# Nanobody substitutions against a bacterial MmcQ/YjbR family DNA-binding protein

Target, an MmcQ/YjbR family DNA-binding protein: MDKQQLLDYCLMKPGSEQDYQSDWQADRVRVAEKMFALIGEAYGRPVISLKCGIELAEQLRDRHAEIIPGYYLNKAHWNSVYLDGALPDSQFYQLIDISYQLVVAGLSKKKRQELGI

Starting nanobody binder, numbered sequentially: QVQLVESGGGLVQAGGSLRLSCAASGRTDAIDAMGWFRQAPGKEREFVAAIYWSSGTTYYADSVKGRFTISRDNAKNTVYLQMNSLKPEDTAVYYCAAEVDEVADLSKAKFYDYWGQGTQVTVSS

A model of the two together, with the target as the first chain:
């Protein structure tokens, strides 16, 4: 999976903004200042870290060797996915959608209205 | 954009107490956790205490456990640090910090995006 393709897909989400966190050596993608994607490295390999429901997060880790508990992040709610593994591109996009929707669902109604989402 | 303003620092004798306050403003609805760090002259900034905003779960550096208490008042968007049994080794500038990214390790300064200007605490012998 290509890092720039993932970043471009994240940035298509309404209200998404990117910055680079130099101390983490990672690109963050946020909506209303809440992170839904982090693109960096874990154990020397490129990863995208994404928010997920606890039960689905555990299921994904059990099924896929390339999916690990969130690196740097809350390990119950976040998975890190190796970009250099066998996971299909379509599944990366699905996991991004899940993460974005979870983070947006946690925003106040007022904030969602301000962003048109 | 979160703005943080510390207050309550000062000069105190060893064995005494101080209470620090940190008022948050701006996007306070984005805060996941707040923490206190301190930096003595010639030393690196070190973790003191942190609290999750919603749950109120707390964490402390070993050097302050049993002496310091972190608490929060969500209605006032304020976090407090009650410092008891103060020692000369507690002398430092104390910084309030906030993080919004659901980081796993609240003890690492690099995970906090927002910082106050600091307040001086001086503990005399």
């Amino acid at each position: 999976m290509d890092k720039q393709q993932l970043l471009d897909y994240c940035l298509m989400k309404p209200g998404s903004e990117q910055d680079y966190q130099s101390d983490w050596q990672a690109d963050r993608v946020r909506v209303a200042e809440k992170m839904f994607a982090l693109i960096g490295e874990a154990y020397g390999r490129p990863v995208i870290s994404l928010k997920c429901g606890i039960e689905l997060a555990e299921q994904l880790r059990d099924r896929h060797a390339e999916i690990i508990p969130g690196y740097y992040l809350n390990k119950a709610h976040w998975n890190s996915v190796y970009l250099d593994g066998a996971l299909p591109d379509s599944q990366f996009y699905q996991l991004i959608d899940i993460s974005y929707q979870l983070v947006v669902a946690g925003l106040s109604k007022k904030k969602r209205q301000e962003l048109g989402i | 954009q979160v703005q943080l303003v510390e207050s309550g620092g000062g000069l105190v004798q060893a064995g005494g107490s101080l209470r620090l306050s940190c008022a948050a403003s701006g996007r306070t609805d984005a805060i996941d956790a707040m923490g206190w760090f301190r930096q003595a002259p010639g030393k690196e900034r070190e973790f003191v205490a942190a609290i999750y905003w919603s749950s109120g779960t707390t964490y402390y550096a070993d050097s302050v456990k049993g002496r310091f208490t972190i608490s929060r008042d969500n209605a006032k968007n304020t976090v407090y640090l009650q410092m008891n049994s103060l020692k000369p080794e507690d002398t430092a500038v104390y910084y309030c910090a906030a993080e919004v990214d659901e980081v796993a390790d609240l003890s690492k300064a690099k995970f906090y995006d927002y910082w106050g200007q600091g307040t001086q605490v001086t503990v005399s012998s």

All structures and binding outcomes here come from computation, not experiment.

## R27->N/E102->H

The binder's R27, in CDR1, hydrogen-bonds to the target's A32 backbone and lies against E33 and K111. In CDR3, E102 forms a salt bridge with target K51, a hydrogen bond to W78 and a backbone hydrogen bond with N74.

Taken as a pair, R27->N/E102->H appears to strongly disfavor predicted binding, so the starting design remains the running best. No reliable bound structure emerges. Losing the negative charge beside K51 is one possible cause.

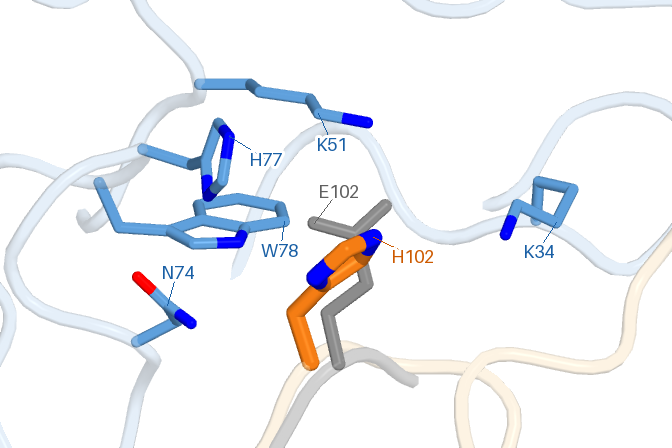
E102->H near target K34, K51, N74, H77 and W78, with the old side chain gray, the new one orange and target residues blue. Here and below, any dashes link polar atoms that lie close in one sampled model; the description keeps to bonds found in a majority of the models.

## V100->G/D101->Y

In CDR3, the V100 backbone hydrogen-bonds to target K34. Its neighbor D101 rests against target W24 and M35 and pairs with the charges of R28 and R30.

Within the binder, this change greatly decreases predicted affinity, and the complex cannot be modelled with confidence. Glycine may loosen the loop, or tyrosine may be too bulky.

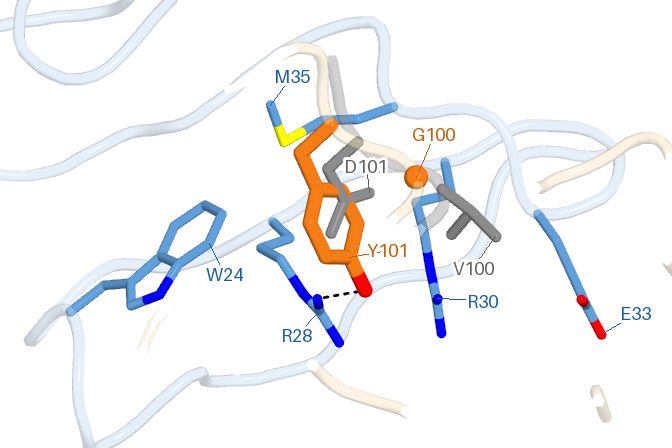
V100->G/D101->Y near target W24, R28, R30, E33 and M35.

## A104->I/Y114->L

Both positions belong to CDR3. A104 shares a backbone hydrogen bond with target Y72 and touches L73, while Y114 only grazes target E33.

In silico, A104->I/Y114->L should lower affinity sharply. The binder's placement becomes uncertain. A branched side chain might disturb the backbone pairing with Y72, though either substitution could be responsible.

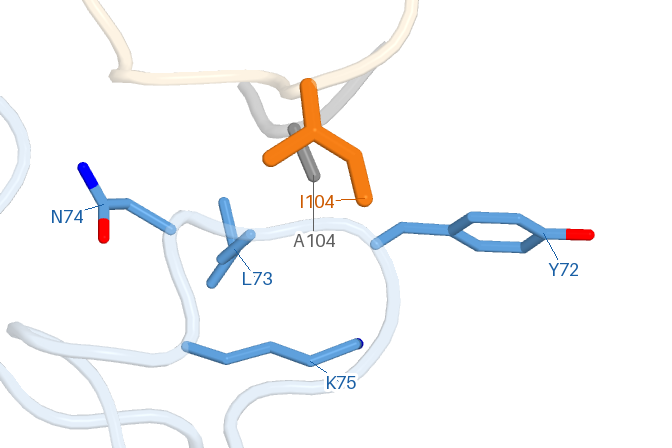
A104->I beside target Y72, L73, N74 and K75.

## D113->S/Y114->K

D113, in CDR3, forms salt bridges with target R28 and R30, and binder Y114 brushes target E33.

The binder with D113->S/Y114->K is predicted to underperform the running best by far, and it has no dependable pose. Removing an acid and adding a lysine plausibly suits the target's arginine patch poorly.

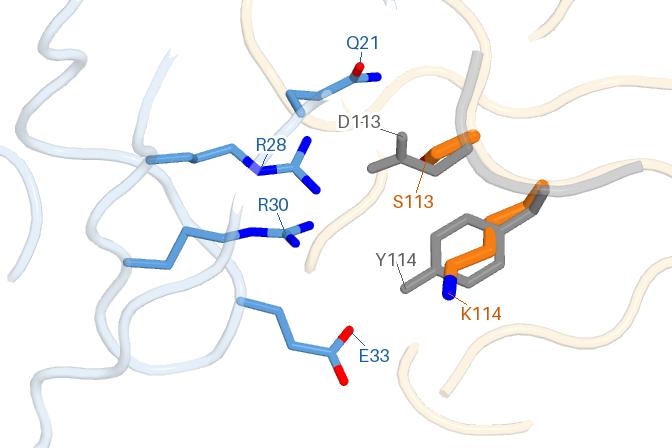
D113->S/Y114->K near target Q21, R28, R30 and E33.

## D101->F/A104->W

Binder D101 sits among target W24, R28, R30 and M35, and A104 lies along target Y72 and L73.

Computed affinity following these substitutions, with the running best as reference, decreases steeply. The new contacts cannot be determined, but large aromatic rings may crowd places where CDR3 approaches the target closely.

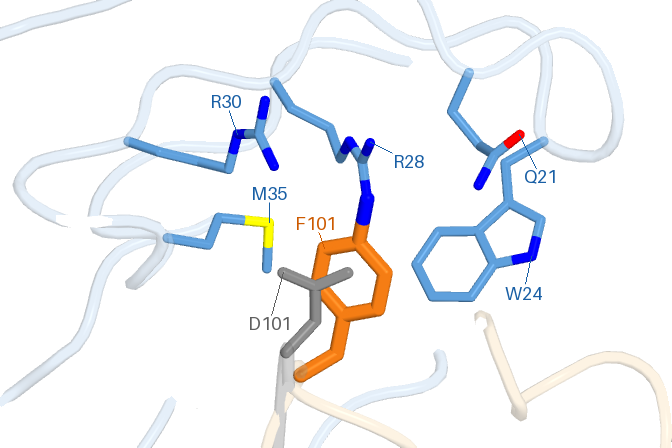
D101->F near target Q21, W24, R28, R30 and M35.

## A104->D/A109->E

Binder A104 pairs with the target's Y72 backbone and offers L73 only a methyl group. A109, also in CDR3, makes no lasting target contact.

With A104->D/A109->E, the binder is expected to bind more avidly, and this design becomes the running best. D104 keeps the backbone bond, lies against target Y72 and L73, and adds a salt bridge with K75. That charge pair is the likeliest explanation, since E109 still has no persistent contact, but neither substitution is tested alone.

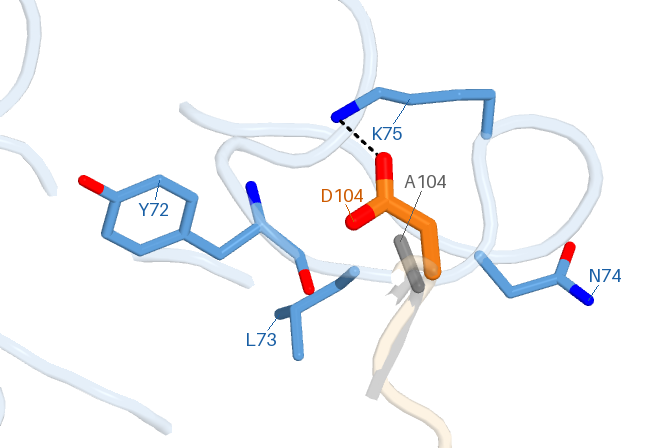
A104->D beside target Y72, L73, N74 and K75.

## F111->I

The ring of F111, in CDR3, nestles against target W24 and Y72.

Taken on its own, F111->I appears to strongly disfavor modelled binding. I111 still touches W24 but no longer reaches Y72, and binder K110 loses its backbone hydrogen bond to W24. The ring probably spans these aromatic residues and steadies the adjacent backbone in a way the shorter isoleucine cannot.

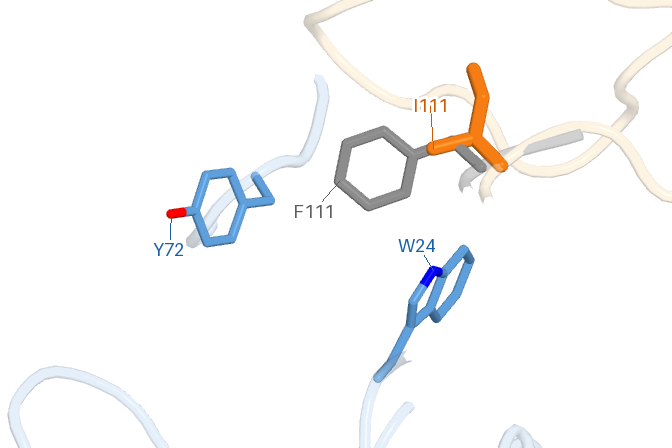
F111->I with target W24 and Y72.

## F111->L/D113->Q

Binder F111 contacts target W24 and Y72, while D113 pairs with target R28 and R30.

Within the binder, the F111->L/D113->Q change greatly decreases computed affinity. No trustworthy complex results. Leucine lacks the flat ring and glutamine lacks the charge, and either loss could matter.

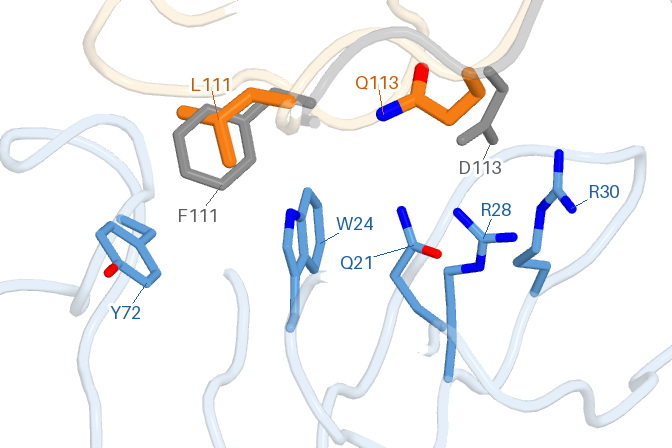
F111->L/D113->Q near target Q21, W24, R28, R30 and Y72.

## R27->I/E102->H

Binder R27 bonds to the target's A32 backbone and touches A32, E33 and the similarly charged K111. E102 engages target K51, N74 and W78.

In silico, this pair should lower affinity severely, and the binding mode is unresolved. Histidine at 102 fares badly alongside either replacement for R27, which casts suspicion on it, although both designs also lose the arginine.

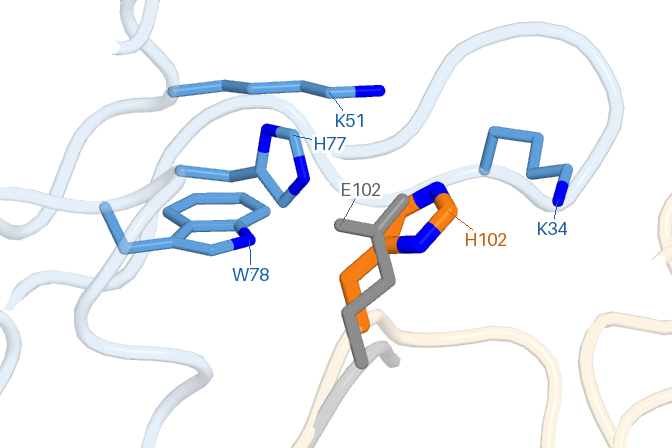
E102->H near target K34, K51, H77 and W78.

## Y114->L

Binder Y114 makes only glancing contact with target R30 and E33.

The binder with Y114->L is predicted to underperform the running best. L114 has no sustained contact with the target. Tyrosine may help at the rim or support the loop, but such faint contacts do not fully explain the decline.

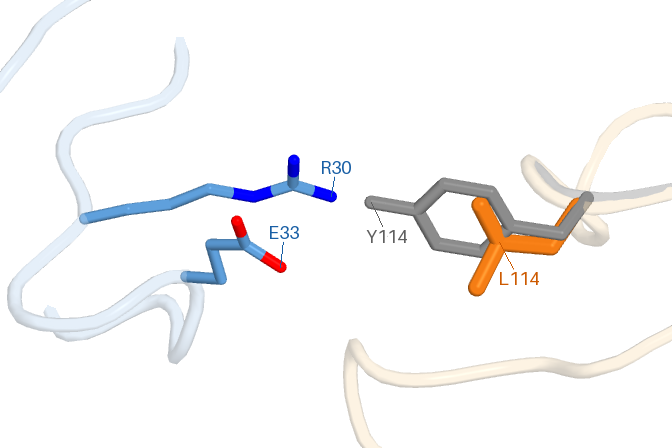
Y114->L near target R30 and E33.

## D104->I/K110->W

Binder D104 lies along target Y72 and L73 and pairs with K75. K110, in CDR3, leans on target D23 and makes a backbone hydrogen bond to W24.

Predicted affinity following D104->I/K110->W falls far below that of the running best. The binder cannot be placed reliably. Isoleucine cannot pair with K75, and the bulk of tryptophan may add a further cost.

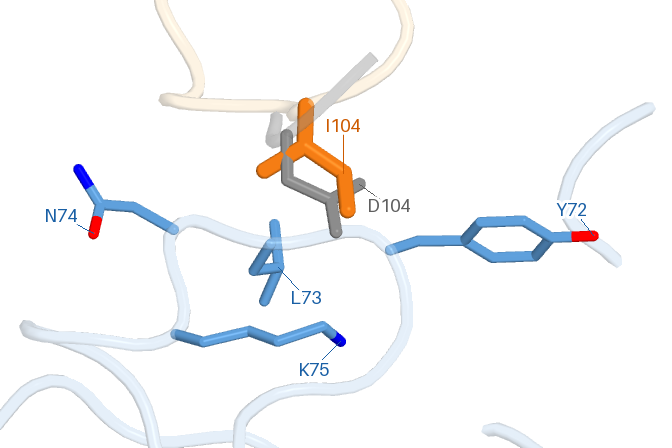
D104->I beside target Y72, L73, N74 and K75.

## V100->I/K110->I

Binder V100 and K110 make backbone hydrogen bonds to target K34 and W24, respectively, and K110 also touches target D23.

With V100->I/K110->I, the binder is predicted to bind more avidly, and both substitutions join the running best. The earlier contacts persist, I100 now presses against target R30 and E33, and binder Y114 gains a hydrogen bond to E33. Extra packing or a firmer loop may account for the gain, which cannot be assigned to either substitution alone.

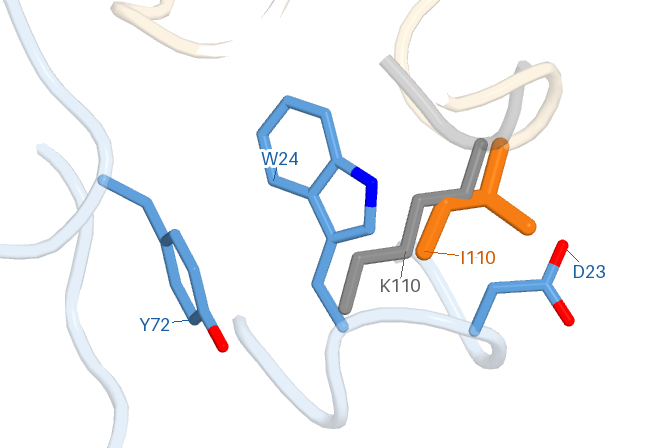
K110->I near target D23, W24 and Y72.

## E102->G/F111->I

Binder E102 bonds with target K51, N74 and W78 and also rests against W78. F111 spans target W24 and Y72.

Taken together, these substitutions appear to heavily disfavor computed binding. No convincing pose is found. F111->I is already costly alone, so glycine's share is unclear, although it removes every side-chain interaction at 102.

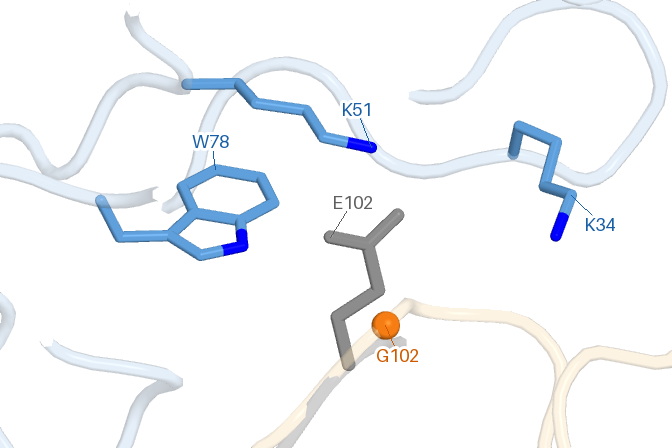
E102->G near target K34, K51 and W78.

## D104->L

Binder D104 pairs with the target's Y72 backbone, touches Y72 and L73, and forms a salt bridge with K75.

Within the binder, the D104->L change sharply decreases predicted affinity, leaving no well-defined complex. The lost salt bridge probably contributes. Because uncharged alanine supports a bound pose in the starting design, leucine's bulk may also be a problem.

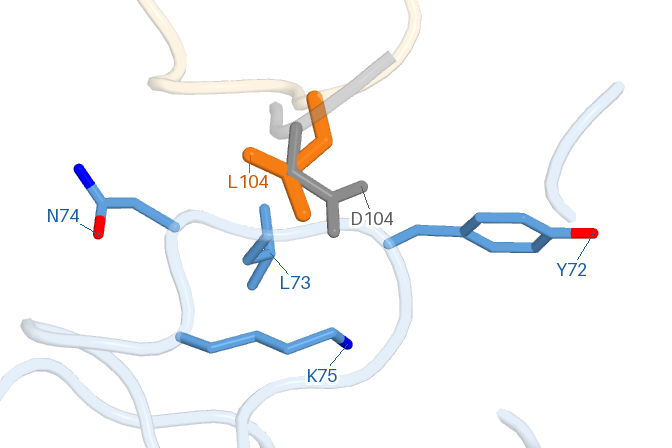
D104->L beside target Y72, L73, N74 and K75.

## D104->T/D113->V

These binder acids both face positive charges: D104 pairs with target K75, and D113 with target R28 and R30.

In silico, D104->T/D113->V should lower affinity greatly. T104 hydrogen-bonds to the target backbone at Y72 and L73, while V113 merely touches R30. The binder shifts, gaining hydrogen bonds to target M35 and H77 but losing those from CDR1 to A32 and K34. The new contacts apparently do not make up for the lost salt bridges and CDR1 bonds.

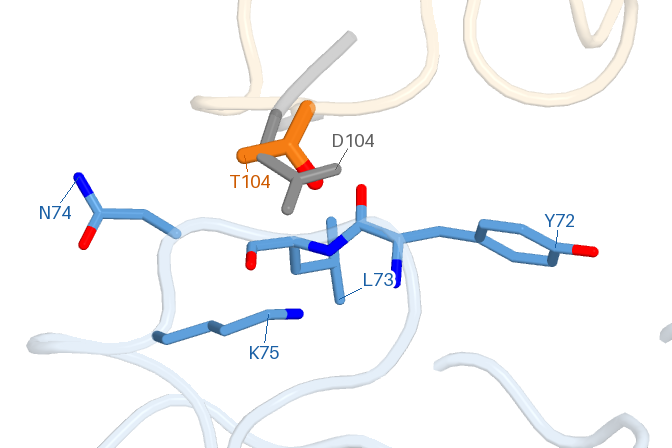
D104->T beside target Y72, L73, N74 and K75.

## D101->N

Binder D101 lies against target W24 and M35 and forms salt bridges with R28 and R30.

The binder with D101->N is predicted to outbind the running best and takes its place. N101 stays against W24 and hydrogen-bonds to R28. Elsewhere in the binder, E102 gains a salt bridge with target K34 and I110 settles against target W24, while D113 loses its salt bridge with target R30. A neutral side chain of similar size may preserve the fit while easing repulsion within this acidic loop.

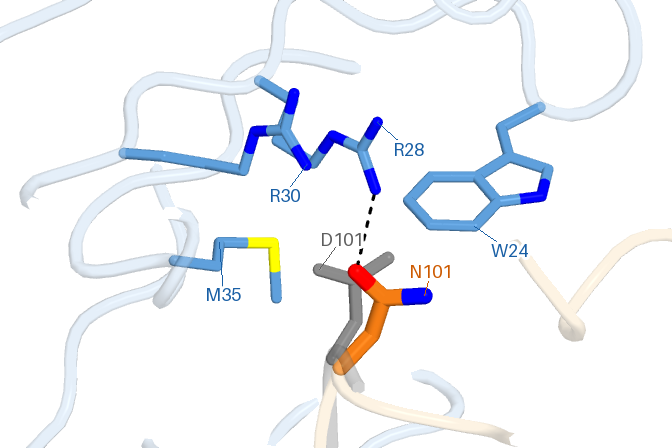
D101->N near target W24, R28, R30 and M35.

## I100->V/E102->S

Binder I100 now contacts the target only through its backbone bond to K34. E102 pairs with target K34 and K51 and hydrogen-bonds with N74 and W78.

Modelled affinity following I100->V/E102->S, relative to the running best, decreases greatly. The bound arrangement is uncertain. Valine at 100 is tolerated in earlier designs, so the likelier cause is serine, which is short and cannot offset the lysines' charge.

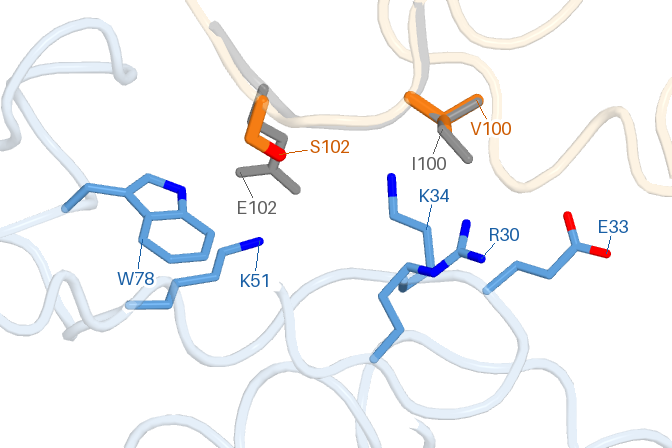
I100->V/E102->S laid onto the earlier design's pose, near target R30, E33, K34, K51 and W78.

## Overall best design

The best design carries V100->I/D101->N/A104->D/A109->E/K110->I and is predicted to bind far better than the starting nanobody.

Its sequence: QVQLVESGGGLVQAGGSLRLSCAASGRTDAIDAMGWFRQAPGKEREFVAAIYWSSGTTYYADSVKGRFTISRDNAKNTVYLQMNSLKPEDTAVYYCAAEINEVDDLSKEIFYDYWGQGTQVTVSS

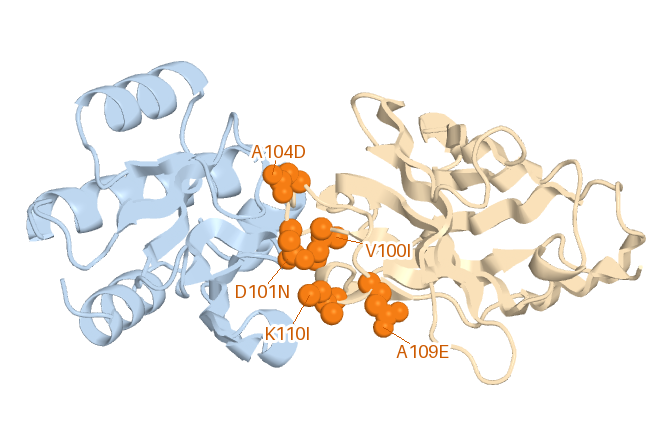
The final complex, with the target pale blue, the binder pale orange and side chains that differ from the start as orange spheres.

## What this target wants from a binder

The predictions favor an interface carried by CDR3, with acids facing the target's basic residues: E102 at K34 and K51, D104 at K75, and D113 at R28. The evidence is most direct at 104, since 102 and 113 change only alongside other positions. They also favor an aromatic ring at binder 111, against target W24 and Y72, and tyrosine over leucine at 114, near target E33.

More negative charge is not always preferred. At binder 101, neutral asparagine is favored over aspartate, even beside the target's arginines. Isoleucines at 100 and 110 are favored as a pair, with their backbone hydrogen bonds intact.

The predictions argue against bulky hydrophobic residues at 104 and against losing the ring at 111. Less certainly, they also disfavor aromatics at 101, glycine at 100, replacing R27, and removing the acid at 102 or 113.